Sequential edits to a minibinder against a Streptomyces monooxygenase

The target is an antibiotic biosynthesis monooxygenase from the Streptomyces violaceusniger group: MILRSWSARAPIGNTAAFLDTFKSSILPHMEGFPGYRGCYLLRREEDDQVHIQVLSLWNSPAAVEGFAGTDALTAVVSPAVADLMTDYDTEVRHETVVLDTVTGHDEDPATPKQEDPS

The starting design is a 94-residue helical minibinder: HRSRRAREEEERLERIAERAVAQAEREAEERGFSEEEREAFGQKVHFIVFRFIFLQDFDAIERNIEKWRERGAPDERVEALRRLVERLKRLARQ

Co-folded model of the target and the binder:
């Protein structure tokens, strides 16, 4: 399983707009990619800024590439999101998940459809 | 507000994408795509639509289509995806 990590900072006053955009627009489309397992949307306040982090979980490197494209470490950031940020990652980190005691396992939905690499 | 304008453009592009996808799905059915091919095709359509709505980067879309062709994507799939991209470009200019 792959964890994809993206970070940004935004003025505190832009936090609600980002959450609305992510939940109502970006996330429903992101969930449509094969091998998507879920995400955490994290925040931490620093003075007049909020540090934001999106951690998304993917079944495999191929699943991540199916979302992120062939340049998989390039961040996928819309103009609507970029306009809310003070700064943000233009490149992301991918981590191999070697232990997950939080999200549980695949006893929930049936095995997702496999992505087509071609 | 620039953020509001960007959201409004995304909503416009989403409506365009819905129409273009419906047409692409009709064409795939008319050409007799198997259930397996329709699923594979649908995955690539979703990739294209996401980038169309949120990134508006046709060059990146076309580079990815070419990579799929290089990796052995069937000619019919590649042609159908390229027709979808051309339809998206045309509709977005209106």
């Amino acid at each position: 399983m792959i964890l994809r990590s993206w970070s940004a900072r935004a003025p505190i006053g832009n936090t609600a707009a980002f959450l609305d955009t992510f939940k109502s627009s970006i996330l429903p489309h992101m969930e449509g990619f094969p091998g998507y397992r879920g995400c955490y949307l994290l925040r931490r306040e620093e003075d007049d800024q909020v540090h934001i982090q999106v951690l998304s979980l993917w079944n495999s490197p191929a699943a991540v590439e199916g979302f992120a494209g062939t340049d998989a470490l390039t961040a996928v950031v819309s103009p609507a999101v970029a306009d809310l940020m003070t700064d943000y990652d233009t490149e992301v980190r991918h981590e191999t998940v070697v232990l997950d005691t939080v999200t549980g396992h695949d006893e929930d939905p049936a095995t997702p459809k496999q992505e087509d690499p071609s | 507000h620039r953020s509001r304008r960007a959201r409004e453009e995304e909503e416009r592009l989403e409506r365009i994408a819905e129409r273009a996808v419906a047409q692409a799905e009709r064409e795939a059915e008319e050409r007799g795509f198997s259930e397996e091919e329709r699923e594979a095709f649908g995955q690539k359509v979703h990739f294209i639509v996401f980038r169309f709505i949120f990134l508006q980067d046709f060059d990146a879309i076309e580079r990815n289509i070419e990579k799929w062709r290089e990796r052995g994507a069937p000619d019919e799939r590649v042609e159908a995806l390229r027709r979808l991209v051309e339809r998206l470009k045309r509709l977005a200019r209106q």

The site spans target residues A17 to P34 and E65 to L84, plus the tail from K113 to S118. Binder helix 2 crosses its centre at target H29, F33, F67 and V76. Helix 1 lies near target A80, and helices 3 and 4 reach the tail. All structures and outcomes are computed rather than measured, so they may be mistaken. Each round edits the parent, the best design so far.

In round 1, S3→V + E10→M is predicted to bind about as tightly as the parent. Binder V3 gives up target L84 and only grazes A17, while M10 trades a hydrogen bond to target S78 for packing against S25. Gains and losses may cancel, and the parent stays.

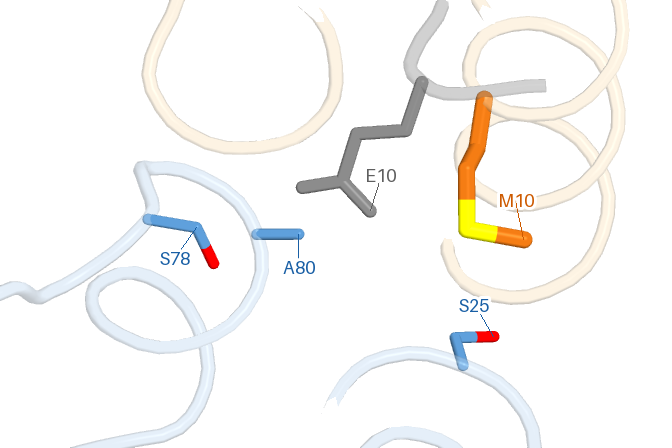
E10→M near target S25, S78 and A80, with the old side chain gray, the new one orange and target residues blue. Here and below, any dashes link polar atoms that lie close in one sampled model; a bond that most other predictions lack is treated as absent in the text.

Carrying F47→I + I53→L in round 2, the binder has a far weaker predicted interaction than the parent. Binder F47 rests against target F33 and G69 in the parent, whereas I53 only brushes target H29. The variant cannot be placed reliably, so loss of the aromatic ring is only a plausible cause.

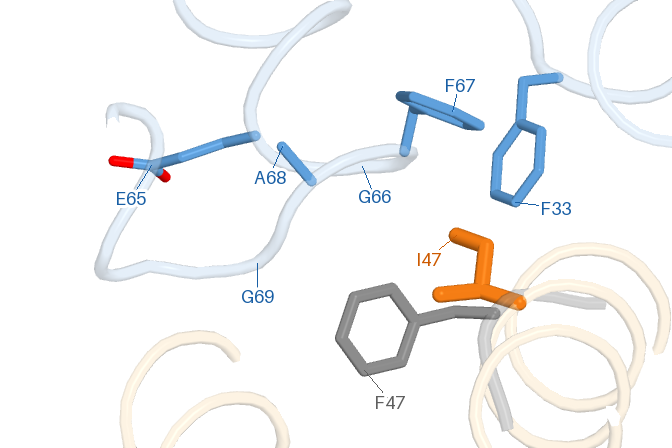
F47→I near target F33, F67 and G69.

In round 3, R7→K + R77→L is computed to be far worse than the parent. Binder R7 loses its packing on target T21 and A80, and R77 its salt bridge to target D116 and hydrogen bonds to S118. Neither replacement holds a contact, and leucine cannot pair with the acidic tail.

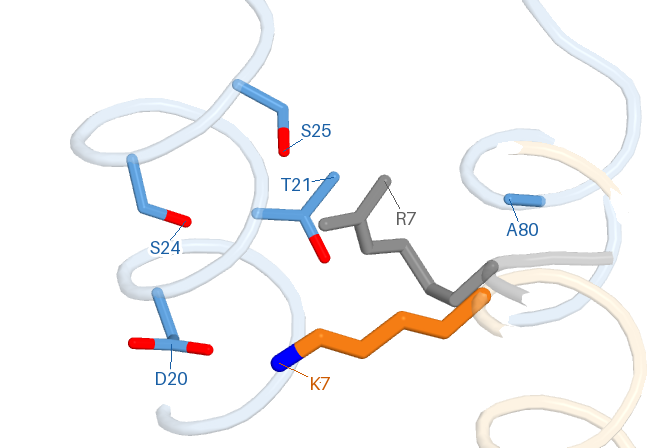
R7→K near target D20, T21 and A80.

In round 4, H46→L + R51→A is expected to bind far more loosely than the parent. Binder H46 normally hydrogen-bonds to the backbone of target H29, and R51 to that of target F67 and A68. Neither new side chain can do so, which may explain why no dependable binding pose emerges.

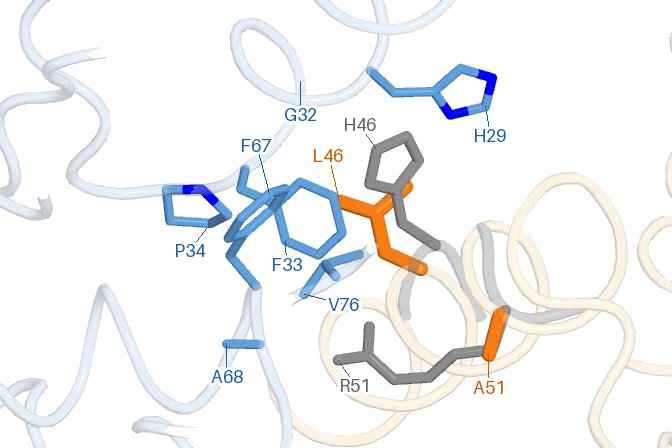
H46→L + R51→A near target H29, F33, F67 and A68.

With A40→L + H46→F in round 5, the modelled interaction is weaker than the parent's. Binder L40 touches target D116 as alanine does. Binder F46 keeps target G32 and F33 but loses H29, hydrogen bond included, suggesting that a ring without polar atoms is insufficient here.

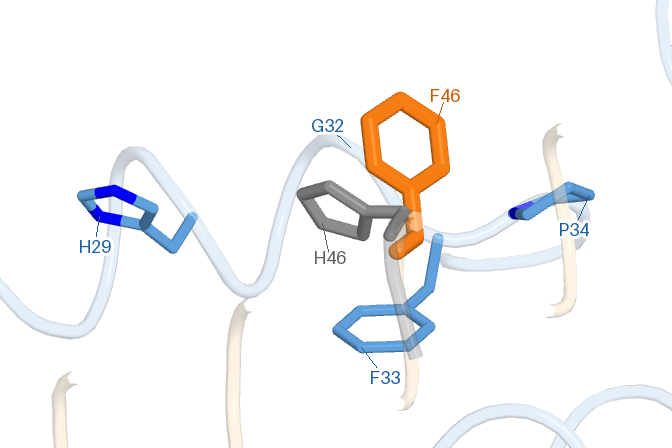
H46→F near target H29, G32 and F33.

In round 6, H46→P + R51→H is predicted to be worse than the parent. Binder P46 loses target H29, and H51 only skims target F67, A68 and V76, without arginine's backbone hydrogen bonds. Proline may also strain helix 2. Contacts appear elsewhere, but helix 1 sheds packing.

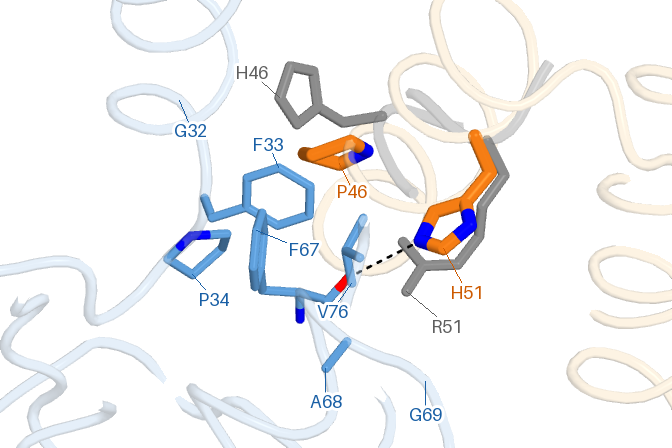
H46→P + R51→H near target G32, F33, F67 and A68.

In round 7, K44→N + H46→V gives far looser predicted binding than the parent. The shorter binder N44 loses lysine's hydrogen bond to the backbone of target D116, and V46 retains only target F33. Both new residues also tend to suit helices poorly, which may add to the cost.

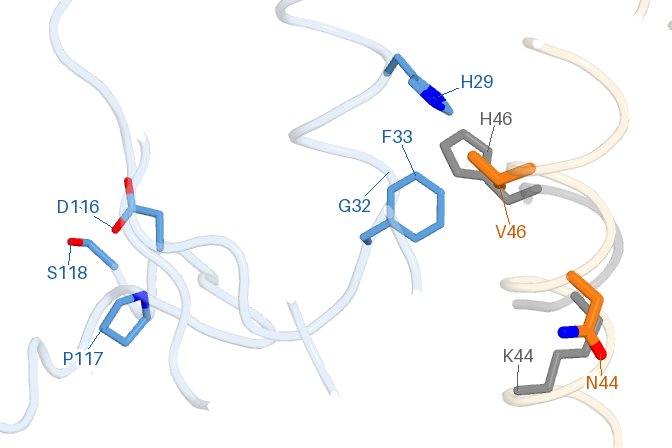
K44→N + H46→V near target H29, F33 and D116.

Carrying A6→N + R51→H in round 8, the binder forms a stronger predicted interaction than the parent. Binder N6 keeps alanine's contact with target A80 and adds packing on P79 and a hydrogen bond to D83, whose carboxylate suits an amide donor. Binder H51 here bonds to the backbone of target F67 and rests on A68. The wider reach of N6 may explain the gain, though its effect is not isolated. Both edits are carried forward.

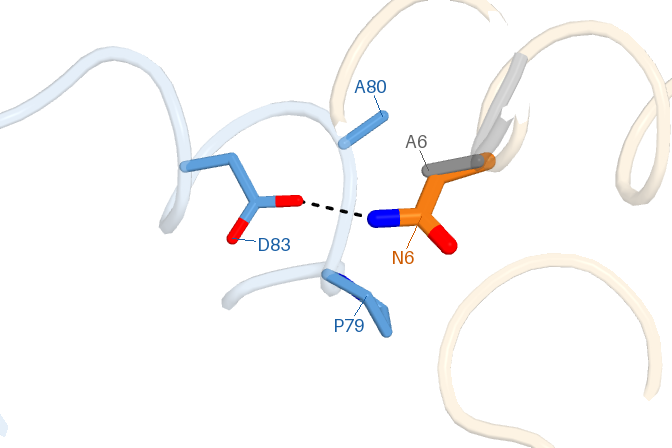
A6→N near target P79, A80 and D83.

In round 9, H46→A + N64→Q is computed to be far worse than the new parent. Binder Q64 adds packing on target G69 and further hydrogen bonding to T70, but A46 keeps only target F33, and helix 1 loses contacts. Gains at the edge apparently cannot offset these losses.

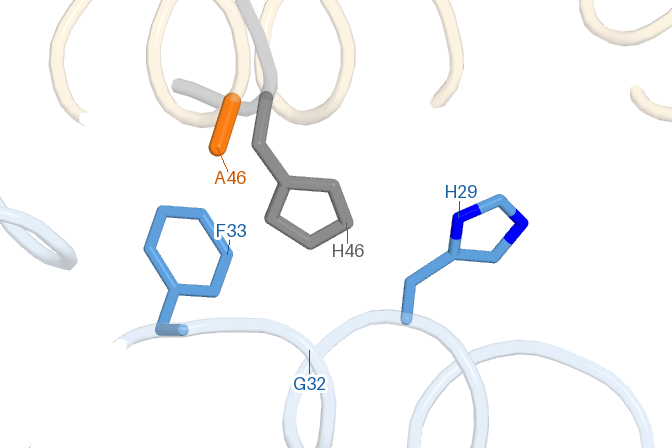
H46→A near target H29, G32 and F33.

In round 10, Q43→M + K67→Q is expected to bind more loosely than the parent. Binder M43 still lies against target P34, and Q67 keeps target T70 while adding a hydrogen bond to it. These contacts do not explain the decline.

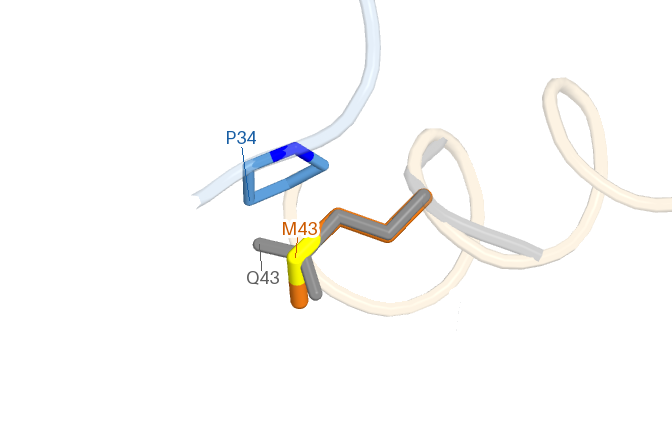
Q43→M near target P34.

With E10→G + F50→I in round 11, the modelled interaction is far weaker than the parent's. Binder F50 spans target H29, F33, F67 and V76, but the smaller I50 reaches only H29 and F33. Binder G10 drops the hydrogen bond to target S78 and may destabilize helix 1, so either edit could contribute.

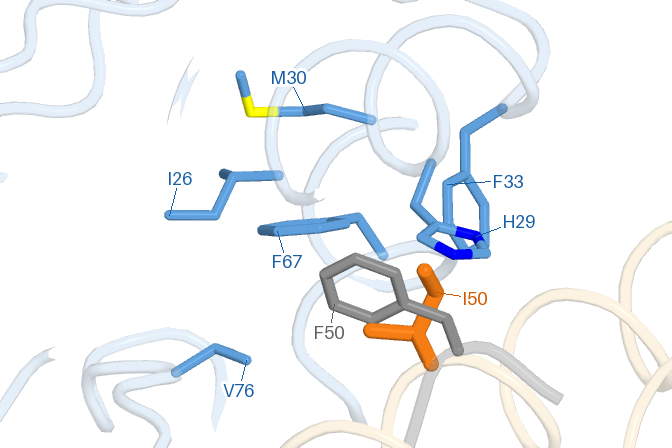
F50→I near target H29, F33, F67 and V76.

In round 12, S3→Y + Q43→N is predicted to be better than the parent. Binder S3 touches target L84 and bonds to the backbone of A80. The larger Y3 covers target A17, A80 and L84 and bonds to the backbone of A17 instead. Binder N43 keeps target P34, while E10 loses its bond to target S78. Tyrosine's fit to this nonpolar patch is a plausible source of the gain, and both edits enter the parent.

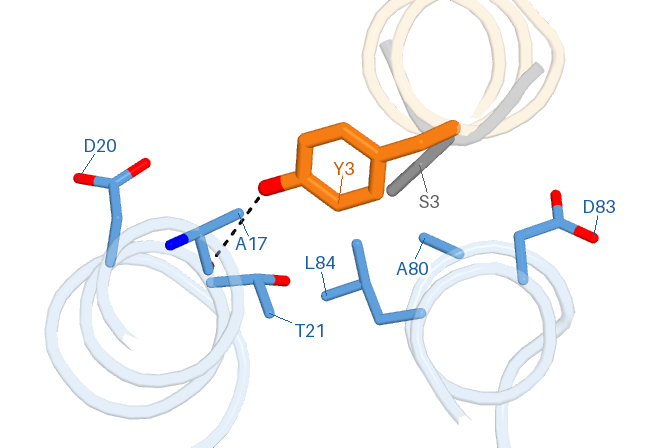
S3→Y near target A17, A80 and L84.

In round 13, E10→T + R71→F gives far looser predicted binding than the parent. Binder position 10 makes only glancing contact before and after. Binder F71 replaces none of arginine's interactions: a salt bridge to target E65, a backbone hydrogen bond to P117 and packing on S118. This polar region probably favors a positive charge.

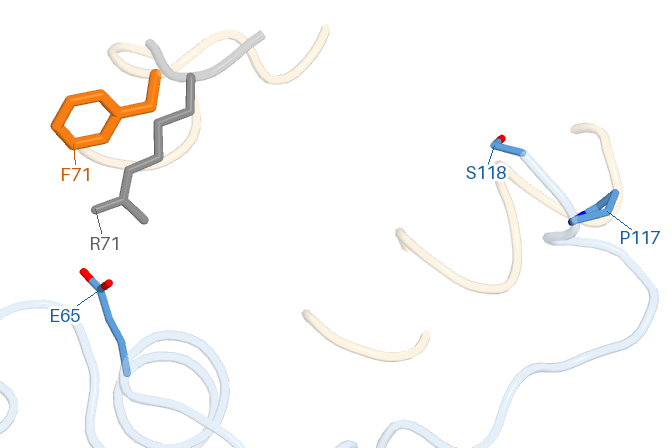
R71→F near target E65, P117 and S118.

Carrying E14→Y + F50→Y in round 14, the binder has a far weaker computed interaction than the parent. Binder Y14 loses glutamate's hydrogen bond to target H29, and Y50 keeps target H29 and V76 but loses F33 and F67. Binder H51 and F54 also lose contacts, perhaps because a hydroxyl fits poorly in the nonpolar centre.

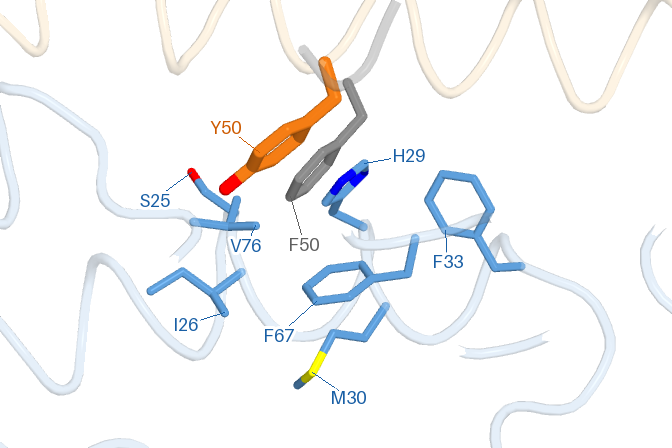
F50→Y near target H29, F33, F67 and V76.

In round 15, Y3→L + R71→S is predicted to be worse than the parent. Binder L3 retains target A80 and L84 but no longer reaches A17. Binder S71 loses hold of target E65 and the tail. Both replacements may simply be too short, and serine also lacks the charge.

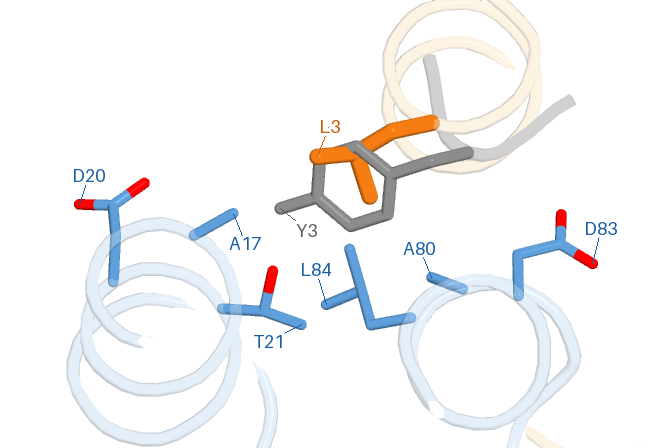
Y3→L near target A17, A80 and L84.

In round 16, Y3→R + K67→G is expected to bind more loosely than the parent. Binder R3 keeps target L84 and hydrogen-bonds to N14, but gives up A17 and A80. Binder G67 loses target T70 and may weaken helix 3. A restored bond from binder E10 to target S78 apparently does not compensate.

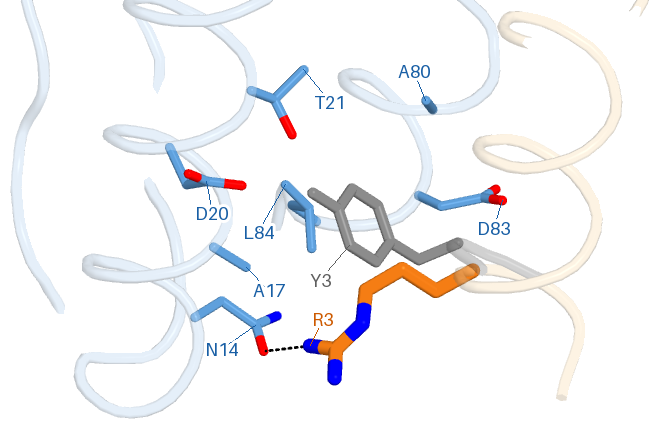
Y3→R near target N14, A17, A80 and L84.

With F47→R + L55→R in round 17, the predicted interaction is far weaker than the parent's. In the parent, binder F47 lies against target F33, F67 and G69, and L55 against target V76 and V77. The variant has no trustworthy placement, plausibly because burying charges against these nonpolar surfaces is costly.

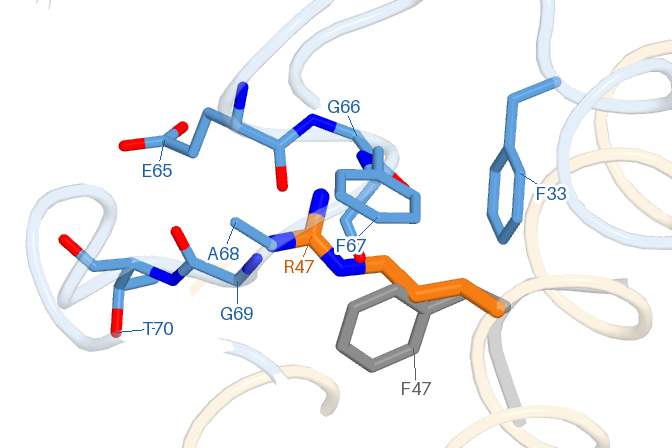
F47→R, with the variant laid onto the parent's pose, near target F33, F67 and G69.

The best design comes from round 12, carries S3→Y + A6→N + Q43→N + R51→H, and is predicted to bind far better than the start, with a confidently modelled interface: HRYRRNREEEERLERIAERAVAQAEREAEERGFSEEEREAFGNKVHFIVFHFIFLQDFDAIERNIEKWRERGAPDERVEALRRLVERLKRLARQ

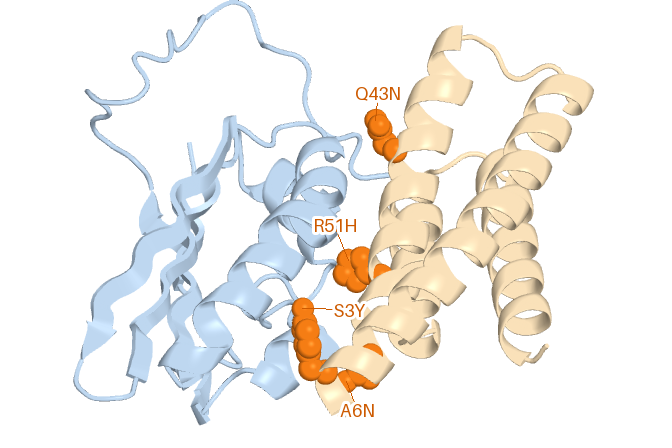
The final complex, with the target pale blue, the binder pale orange and side chains that differ from the start as orange spheres.

Because the edits come in pairs, preferences at single positions remain inferences. The predictions favor a nonpolar face on binder helix 2, with F47, F50, F54 and L55 covering the area around target I26, H29, F33, F67 and V76. Beside it they favor binder H46, which both packs and hydrogen-bonds to the target backbone; every variant replacing it fares worse. On helix 1, they favor a large ring with a hydrogen-bond donor at position 3, an amide at position 6 facing target D83, and retention of binder R7 and E14. Long basic side chains at binder positions 44, 71 and 77 suit target E115, E65 and D116, respectively. The predictions disfavor smaller, polar or charged replacements for binder F47 and F50, removal of those positive charges, and glycine or proline within the contacting helices.